The binder covers a mostly helical surface of an ABM domain-containing protein from Enterobacterales, together with part of a neighboring strand. Leucine, valine and isoleucine side chains offer nonpolar packing there, among histidines, lysines, an arginine and an aspartate.

The target sequence is: MITVIAEIKVRSGHLDEIVKRFQALQAEVLAEEGCYQYAPLTDTLPAIEPQTLAPDTIFMLERWGSHAHLDAHLKTAHMVRHHKETQDQVESVTLRILTDRSAISTQK

The starting design is a minibinder of 94 residues: SNMSEEKKKEIAKKIAKLIKKAIDEMTEEAMNEALEKSFEIIKEEGLTDTEDAKEAFKFVTEELGGPNSPLALPVYGMSRIALAYVEKLEKENQ

Predicted complex (target, then binder):
């Protein structure tokens, strides 16, 4: 099981547009073999300290059955198209590829 | 390492061009072609040491806008597959 957290900073004024693109893509990605989660997340508001805010930022939370499933996902036509179509509105990506170290499984 | 930094950068520029072209073409077929050509470069240049390959793919990342580039995810995916190929070649040499 591989967890991905991709912090995607978008150009100011484009957050809602890019969220909608991920929402439209979501069904195709969830239908892929080995996809257990594919969720666009943004800050919960209103915020108070010590909550750290990431304005204009989407956190993609993903769970894949194996590294091979993630590798196949990244080659799909819909992901390649998505990256090209959004690259002018994306300022930066911080990519975290993570292994679940839980003693108790949280997947269903 | 078995390979000079200058050689790793040269290999990385070739692979980065292939990856960028595939991303611009927006097809799975283009991505597969870029991987196959990258495998040929890896084999021909003798990039068979995993640590040399990791450094070469660091330079690929730099060529394509750095680790926080908007292209980070597709670059990561292609680099993973290419590194797996290097690991296979490394085992065959043992």
């Amino acid at each position: 099981m591989i967890t991905v957290i991709a912090e995607i900073k978008v150009r100011s004024g484009h957050l809602d547009e890019i969220v909608k693109r991920f929402q439209a893509l979501q069904a195709e990605v969830l239908a892929e073999e080995g996809c257990y989660q594919y969720a666009p997340l943004t800050d919960t508001l209103p915020a108070i300290e010590p909550q750290t805010l990431a304005p204009d930022t989407i956190f993609m939370l993903e769970r894949w059955g194996s590294h091979a499933h993630l590798d196949a996902h990244l080659k799909t036509a819909h992901m390649v198209r998505h990256h090209k179509e959004t690259q002018d509105q994306v300022e930066s990506v911080t990519l975290r590829i993570l292994t679940d170290r839980s003693a108790i499984s949280t997947q269903k | 390492s078995n390979m000079s930094e200058e050689k790793k950068k040269e290999i990385a520029k070739k692979i980065a061009k292939l990856i960028k072209k595939a991303i611009d073409e927006m097809t799975e077929e283009a991505m597969n072609e870029a991987l196959e050509k990258s495998f040929e470069i890896i084999k021909e240049e003798g990039l068979t040491d995993t640590e040399d390959a990791k450094e070469a793919f660091k330079f690929v990342t730099e060529e394509l806008g750095g680790p926080n580039s908007p292209l980070a995810l597709p670059v990561y995916g292609m680099s993973r597959i290419a590194l797996a190929y290097v690991e296979k070649l490394e085992k065959e040499n043992q």

All structures and binding outcomes here are computed predictions, and none has been tested by experiment.

At the start, the binder's fourth helix lays L73, P74, Y76, R80 and I81 against the target, and the loop before it reaches the strand at target V93. A second patch, from D24 to N32, meets target K75, V80, R81 and K84. Residues belong to the binder unless marked as the target's. Each design is made from, and compared with, the best so far, called the working design.

Design 1 is A22→V + N32→Y. A22, in the first helix, grazes target V80, and N32, in the second, hydrogen-bonds to target K75. The pair is a predicted loss for binding and is dropped. The variant cannot be placed reliably on the target, so a broken bond to the lysine is only a possible cause.

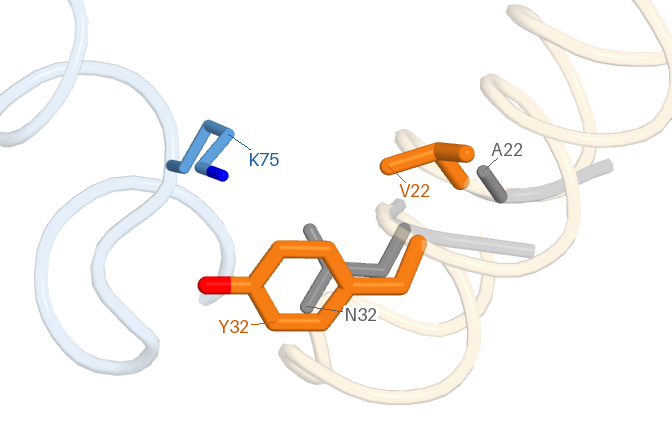
N32→Y and A22→V near target K75, overlaid on the earlier pose, with old side chains gray, new ones orange and target residues blue. Each close-up shows one of several predicted models, with close polar atoms joined by dashes; the description keeps to bonds found in a majority of the models.

Design 2 is T27→D + M31→F + P74→I. Loop residue T27 brushes target V80, M31 rests against that valine, and P74 lies on target H83. Here the substitutions keep modeled binding about steady, and the starting design stays. D27 makes no lasting contact, F31 spans target K75 and V80, and I74 still meets target H83. Y76 stops packing against target H67, which may offset the phenylalanine's wider reach.

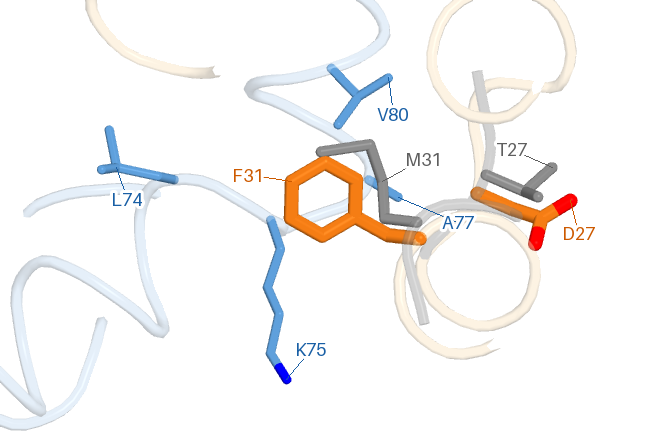
M31→F and T27→D with target L74, K75, A77 and V80.

Design 3 is E28→N + N68→H + A84→K. E28, in the second helix, lightly touches target K75 and A77. Loop residue N68 hydrogen-bonds to target T94 and the backbone of target V93, while A84 has no steady partner. Were the binder to take on all three, the predicted result would be a large improvement in binding, so this becomes the working design. N28 now hydrogen-bonds to the backbone of target A77, P74 gains target V80, and M78 gains target K75. Neither H68 nor the binder's K84 holds a contact, and A72, L73 and Y76 each lose some packing. The short, neutral amide at 28 may anchor the binder better, although its effect is not isolated.

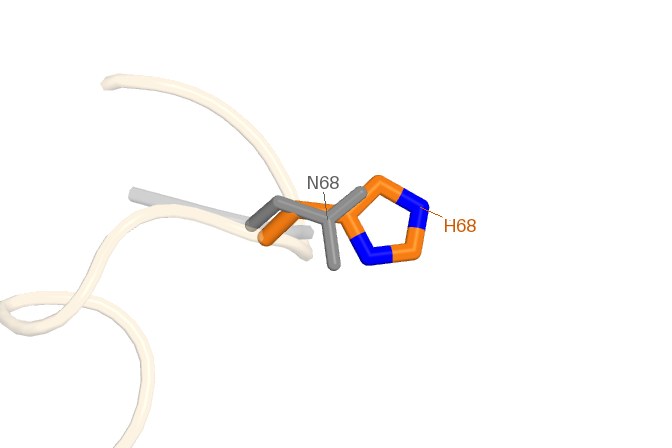
N68→H, with the old binder laid onto the new pose and no target residue close enough to draw.

Design 4 is L71→A + R80→M. Loop residue L71 leans on target H83 and K84. R80 packs against target H67 and D71, with a hydrogen bond to the first and a salt bridge to the second. The pair is a large computed loss for binding. A71 falls out of contact, and M80 keeps only the packing on target D71. Alanine probably lacks the reach, and methionine has no positive charge to offer the aspartate.

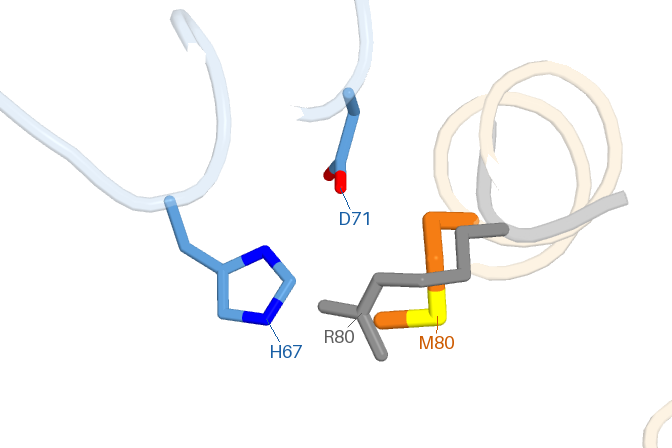
R80→M beside target H67 and D71.

Design 5 is L35→I + L73→E. L35, in the second helix, touches target K75, and L73 nestles among target H83, V93 and L95. Here the substitutions sharply lower predicted binding, and no dependable complex emerges. A likely cost is stripping water from a carboxylate to set it in a largely nonpolar site.

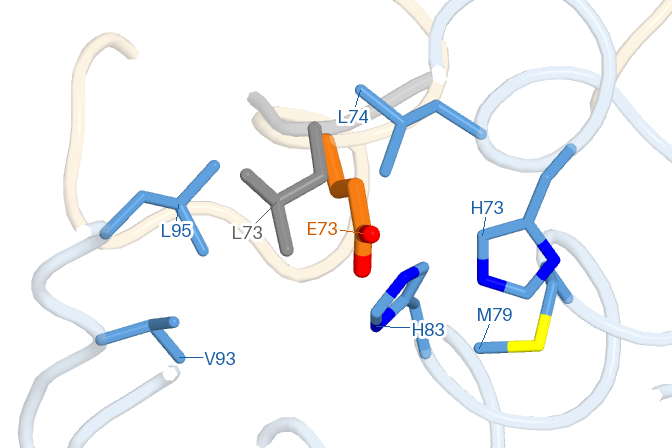
L73→E overlaid on the earlier pose, among target L74, H83, V93 and L95.

Design 6 is K54→A + S69→G. Neither K54, in the third helix, nor S69, in the following loop, steadily touches the target. With both in place, the expected result is an improvement in binding, and both enter the working design. G69 just reaches target V93, and H68 restores the backbone hydrogen bond to that valine. N28 adds packing on target A77, though P74 leaves target V80 and K20 approaches the like charge of target K84. Glycine's flexibility may help the loop settle against the strand.

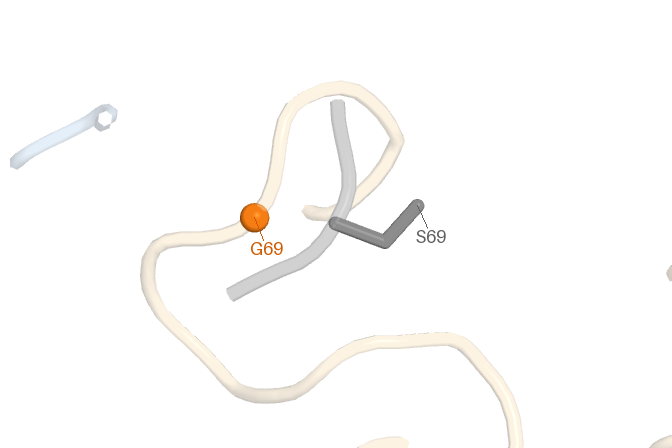
S69→G, with no target residue near enough to show.

Design 7 is T48→N + K88→E. T48, in a loop, and K88, in the fourth helix, both lack stable target contacts. The pair is essentially binding-neutral in the prediction and is not kept. The new side chains also stay off the target, which probably explains why even a charge reversal matters little.

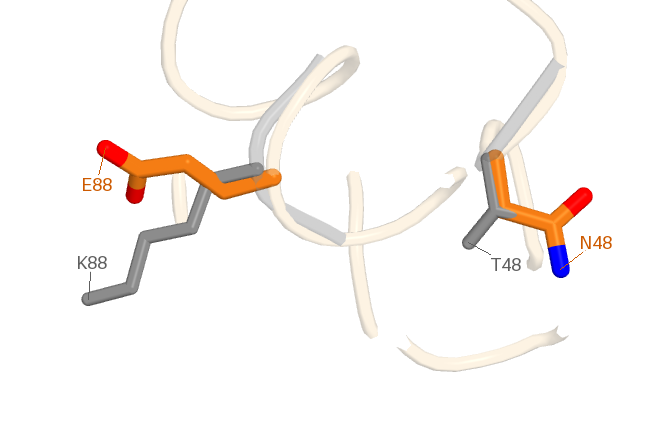
T48→N and K88→E, with no target residue within drawing distance.

Design 8 is N32→D + P67→S + L73→E + G77→V. N32 bonds to target K75, and L73 contacts target L74, H83, V93 and L95. P67 skims target V93, while G77, in the fourth helix, skims target D71 and L74. Here the set greatly lowers modeled binding and leaves the binder's placement uncertain. Glutamate again brings charge to a nonpolar site, and valine may crowd a close approach that glycine allows.

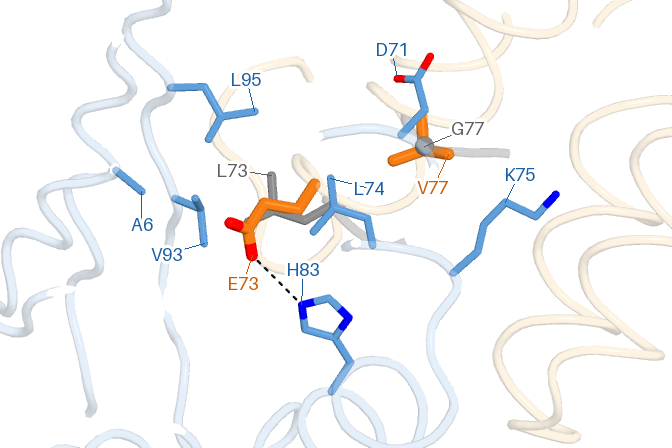
L73→E and G77→V with target D71, L74, H83, V93 and L95.

Design 9 is I23→M + H68→V + L73→H + R80→N. I23, in the first helix, lies against target V80 and K84, and H68 bonds to the backbone of target V93. L73 fills its nonpolar site, and R80 holds target H67 and D71. Were the binder to adopt these, the predicted result would be a large loss of binding. No trustworthy pose is found, but histidine is more polar than leucine, and asparagine cannot replace arginine's salt bridge.

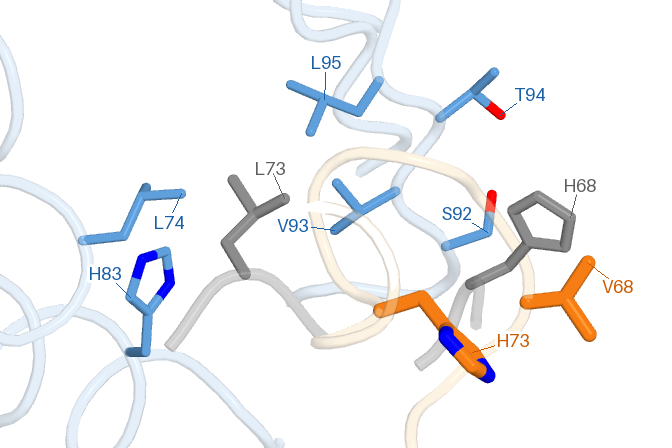
L73→H and H68→V overlaid on the earlier pose, near target L74, H83, V93, T94 and L95.

Design 10 is D24→Q + L35→G + G69→V + M78→D. D24 forms a salt bridge with target K84, L35 and M78 both press on target K75, and G69 grazes target V93. The combination is a large predicted loss for binding, with no reliable arrangement of the partners. It removes the bridging charge and two nonpolar supports for target K75, and glycine may also destabilize the second helix.

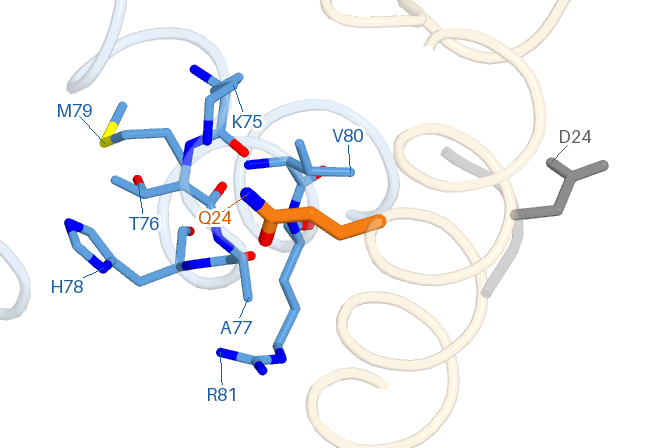
D24→Q overlaid on the earlier pose, with the target stretch from K75 to R81.

Design 11 is D24→I + H68→M + R80→H. The old residues make polar links: D24 to target K84, H68 to the backbone of target V93, and R80 to target H67 and D71. Here computed binding drops steeply. I24 hardly reaches the lysine, M68 has no steady contact, and I23 and N28 lose some packing. H80 touches both of arginine's partners and hydrogen-bonds to target D71. Both salt bridges are gone, which plausibly contributes.

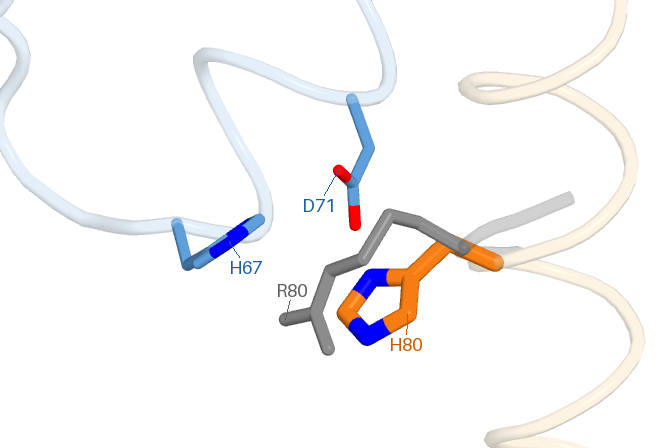
R80→H with target H67 and D71.

Design 12 is T27→S + N28→E + L71→N + P74→V. T27 brushes target A77, N28 bonds to that residue's backbone, L71 covers target H83 and K84, and P74 meets target H83. Taking on all four is expected to bring a large loss of binding. S27 grazes target V80 and V74 retains the histidine, but E28 loses the hydrogen bond, N71 disengages, and I23 loses its packing. New contacts from M26 to target H83 and from H68 to target T94 apparently do not compensate. The result fits a preference for asparagine at 28 and nonpolar bulk at 71.

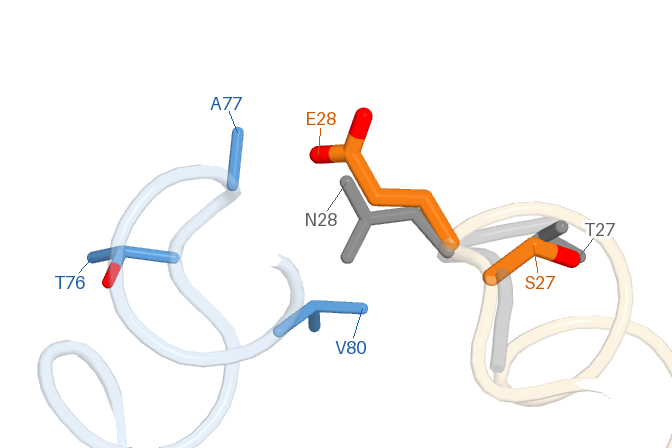
N28→E and T27→S near target T76, A77 and V80, with the old binder laid onto the new pose.

Design 13 is N28→M + L73→T + G77→F. N28 bonds to target A77, L73 sits among target L74, H83, V93 and L95, and G77 lies just within reach of target D71 and L74. The trio is a large modeled loss for binding, and its pose is unresolved. Methionine lacks the bonding amide, threonine may underfill the leucine's site, and phenylalanine may find too little room.

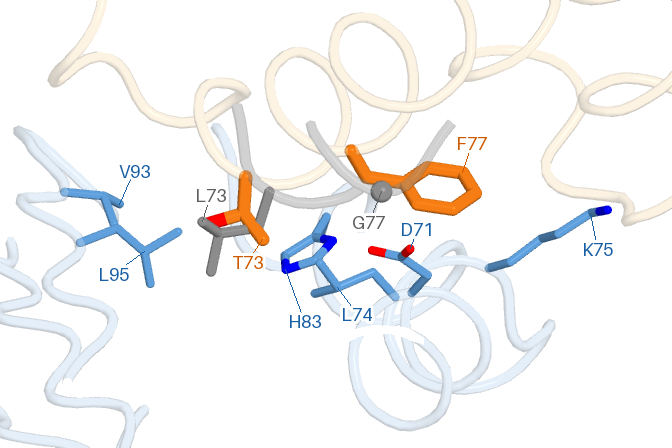
L73→T and G77→F among target D71, L74, K75, H83, V93 and L95.

Design 14 is E51→D + L64→N + L71→F + A82→L. Only L71 steadily touches the target, at its H83 and K84; E51 and L64 lie in the third helix and A82 in the fourth. Here the substitutions raise predicted binding, and all four join the working design. F71 keeps the same partners, and the other three remain out of contact. P74 regains target V80. Target K84 loses its salt bridge with D24 and its packing with I23, but is also rid of nearby K20. The broad aromatic face or the relieved repulsion may help, and indirect effects of the other substitutions cannot be excluded.

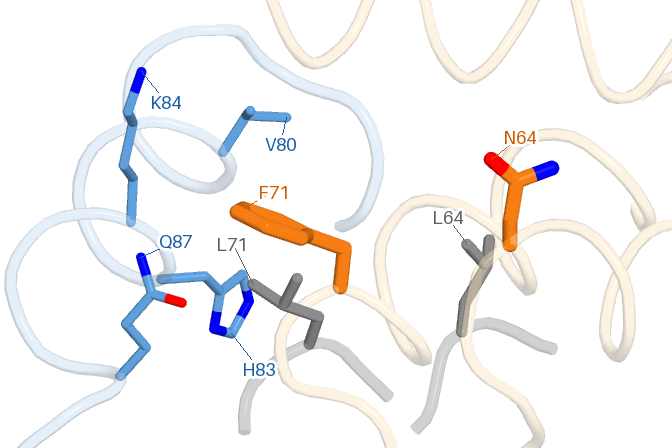
L71→F and L64→N with target V80, H83, K84 and Q87.

Design 15 is F71→N + L73→M. F71 lies across target H83 and K84, and L73 now rests on target L74. Were the binder to accept both, the computed result would be a loss of binding. M73 reaches target H83 and L95 instead, while N71 has no lasting contact and P74 slips off target H83. Thinner nonpolar cover over that histidine is a likely cause.

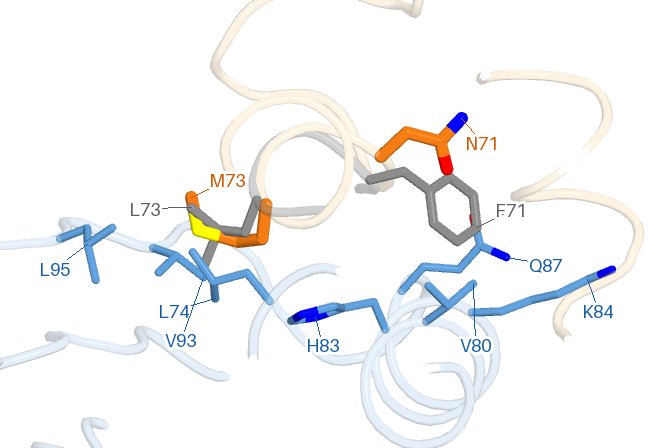
L73→M and F71→N with target L74, H83, K84 and L95.

Design 16 is M26→G + N28→E + L73→M + M78→I. Loop residue M26 spreads over target V80, R81 and K84, N28 bonds to target A77, L73 meets target L74, and M78 meets target K75. The set is a large predicted loss for binding. G26 scarcely touches the former partners, I78 loses contact, and P74 and Y76 give up some packing. E28 trades its hydrogen bond for a salt bridge with target K75, M73 adds target H83 and L95, and D24 and H68 gain backbone hydrogen bonds. These additions seem worth less than what is removed.

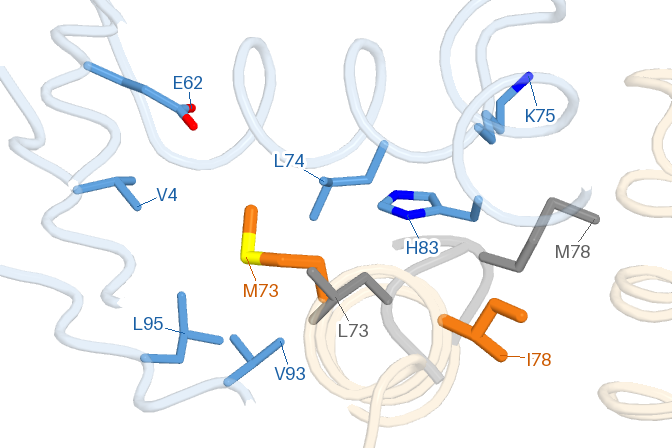
L73→M and M78→I with target L74, K75, H83 and L95.

Design 17 is M26→L + F71→Y + I81→L. M26 contacts target V80, R81 and K84, F71 contacts target H83 and K84, and I81 contacts target D71 and K75. Here the substitutions greatly lower expected binding. Yet all those partners remain, Y71 adds target V80, and L73 adds target L95. The contacts do not explain this result.

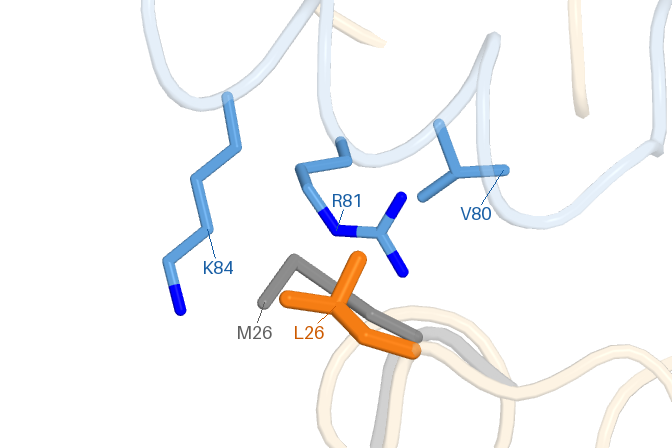
M26→L against target V80, R81 and K84.

Design 18 is N32→E + L73→F + R80→K. N32 bonds to target K75, L73 touches target L74, and R80 links target H67 and D71. With these in place, the predicted result is a large loss of binding. E32 forms a salt bridge with the lysine, and F73 moves to target H83, V93 and L95. F71 and P74 both lose target H83, perhaps displaced by the new ring, and Y76 loses target H67. K80 merely packs against target D71, suggesting that charge alone cannot replace arginine's forked hydrogen-bonding group.

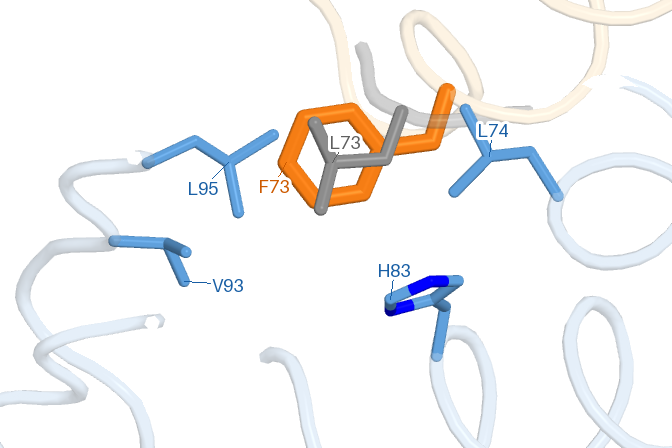
L73→F among target L74, H83, V93 and L95.

Design 19 is P70→N + F71→G + L73→R + Y76→S. P70 skims target H83 and Q87, F71 covers target H83 and K84, L73 meets target L74, and Y76 lies against target H67, L74 and I97. The combination is a large computed loss for binding, and no credible pose remains. Removing two aromatic rings while charging position 73 probably dismantles much of the nonpolar interface.

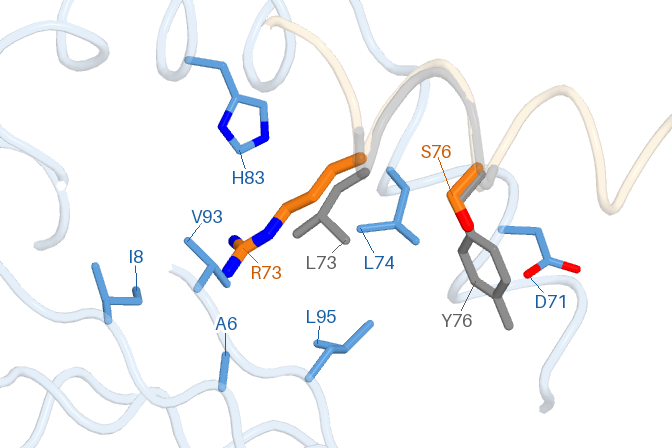
Y76→S and L73→R overlaid on the earlier pose, near target D71, L74, H83, V93 and L95.

The best design overall is design 14, which has a confidently modeled interface and is predicted to bind far better than the start. It carries E28→N + N68→H + A84→K from design 3, K54→A + S69→G from design 6, and its own E51→D + L64→N + L71→F + A82→L.

Its sequence is: SNMSEEKKKEIAKKIAKLIKKAIDEMTNEAMNEALEKSFEIIKEEGLTDTDDAAEAFKFVTEENGGPHGPFALPVYGMSRILLKYVEKLEKENQ

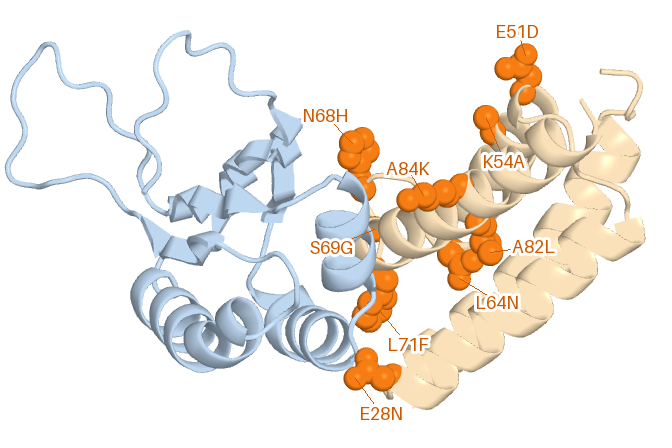
The final complex, with the target pale blue, the binder pale orange and side chains that differ from the start as orange spheres.

The predictions favor a nonpolar center with a few well-placed polar anchors, though each preference is inferred from substitutions made in groups. The center uses phenylalanine at 71 over target H83 and K84, leucine at 73 against target L74, and tyrosine at 76 against target H67, L74 and I97. I23, M26 and P74 cover target V80, while M31, M78 and I81 surround target K75. The favored anchors are asparagine at 28 for the backbone of target A77, asparagine at 32 for target K75, and arginine at 80 for target H67 and D71. Glycine appears to suit 69 and 77.

The predictions disfavor small side chains at 71 and every replacement tried for M26, L73 or R80, even conservative ones. They also argue against trading established packing and hydrogen bonds for an extra salt bridge to target K75.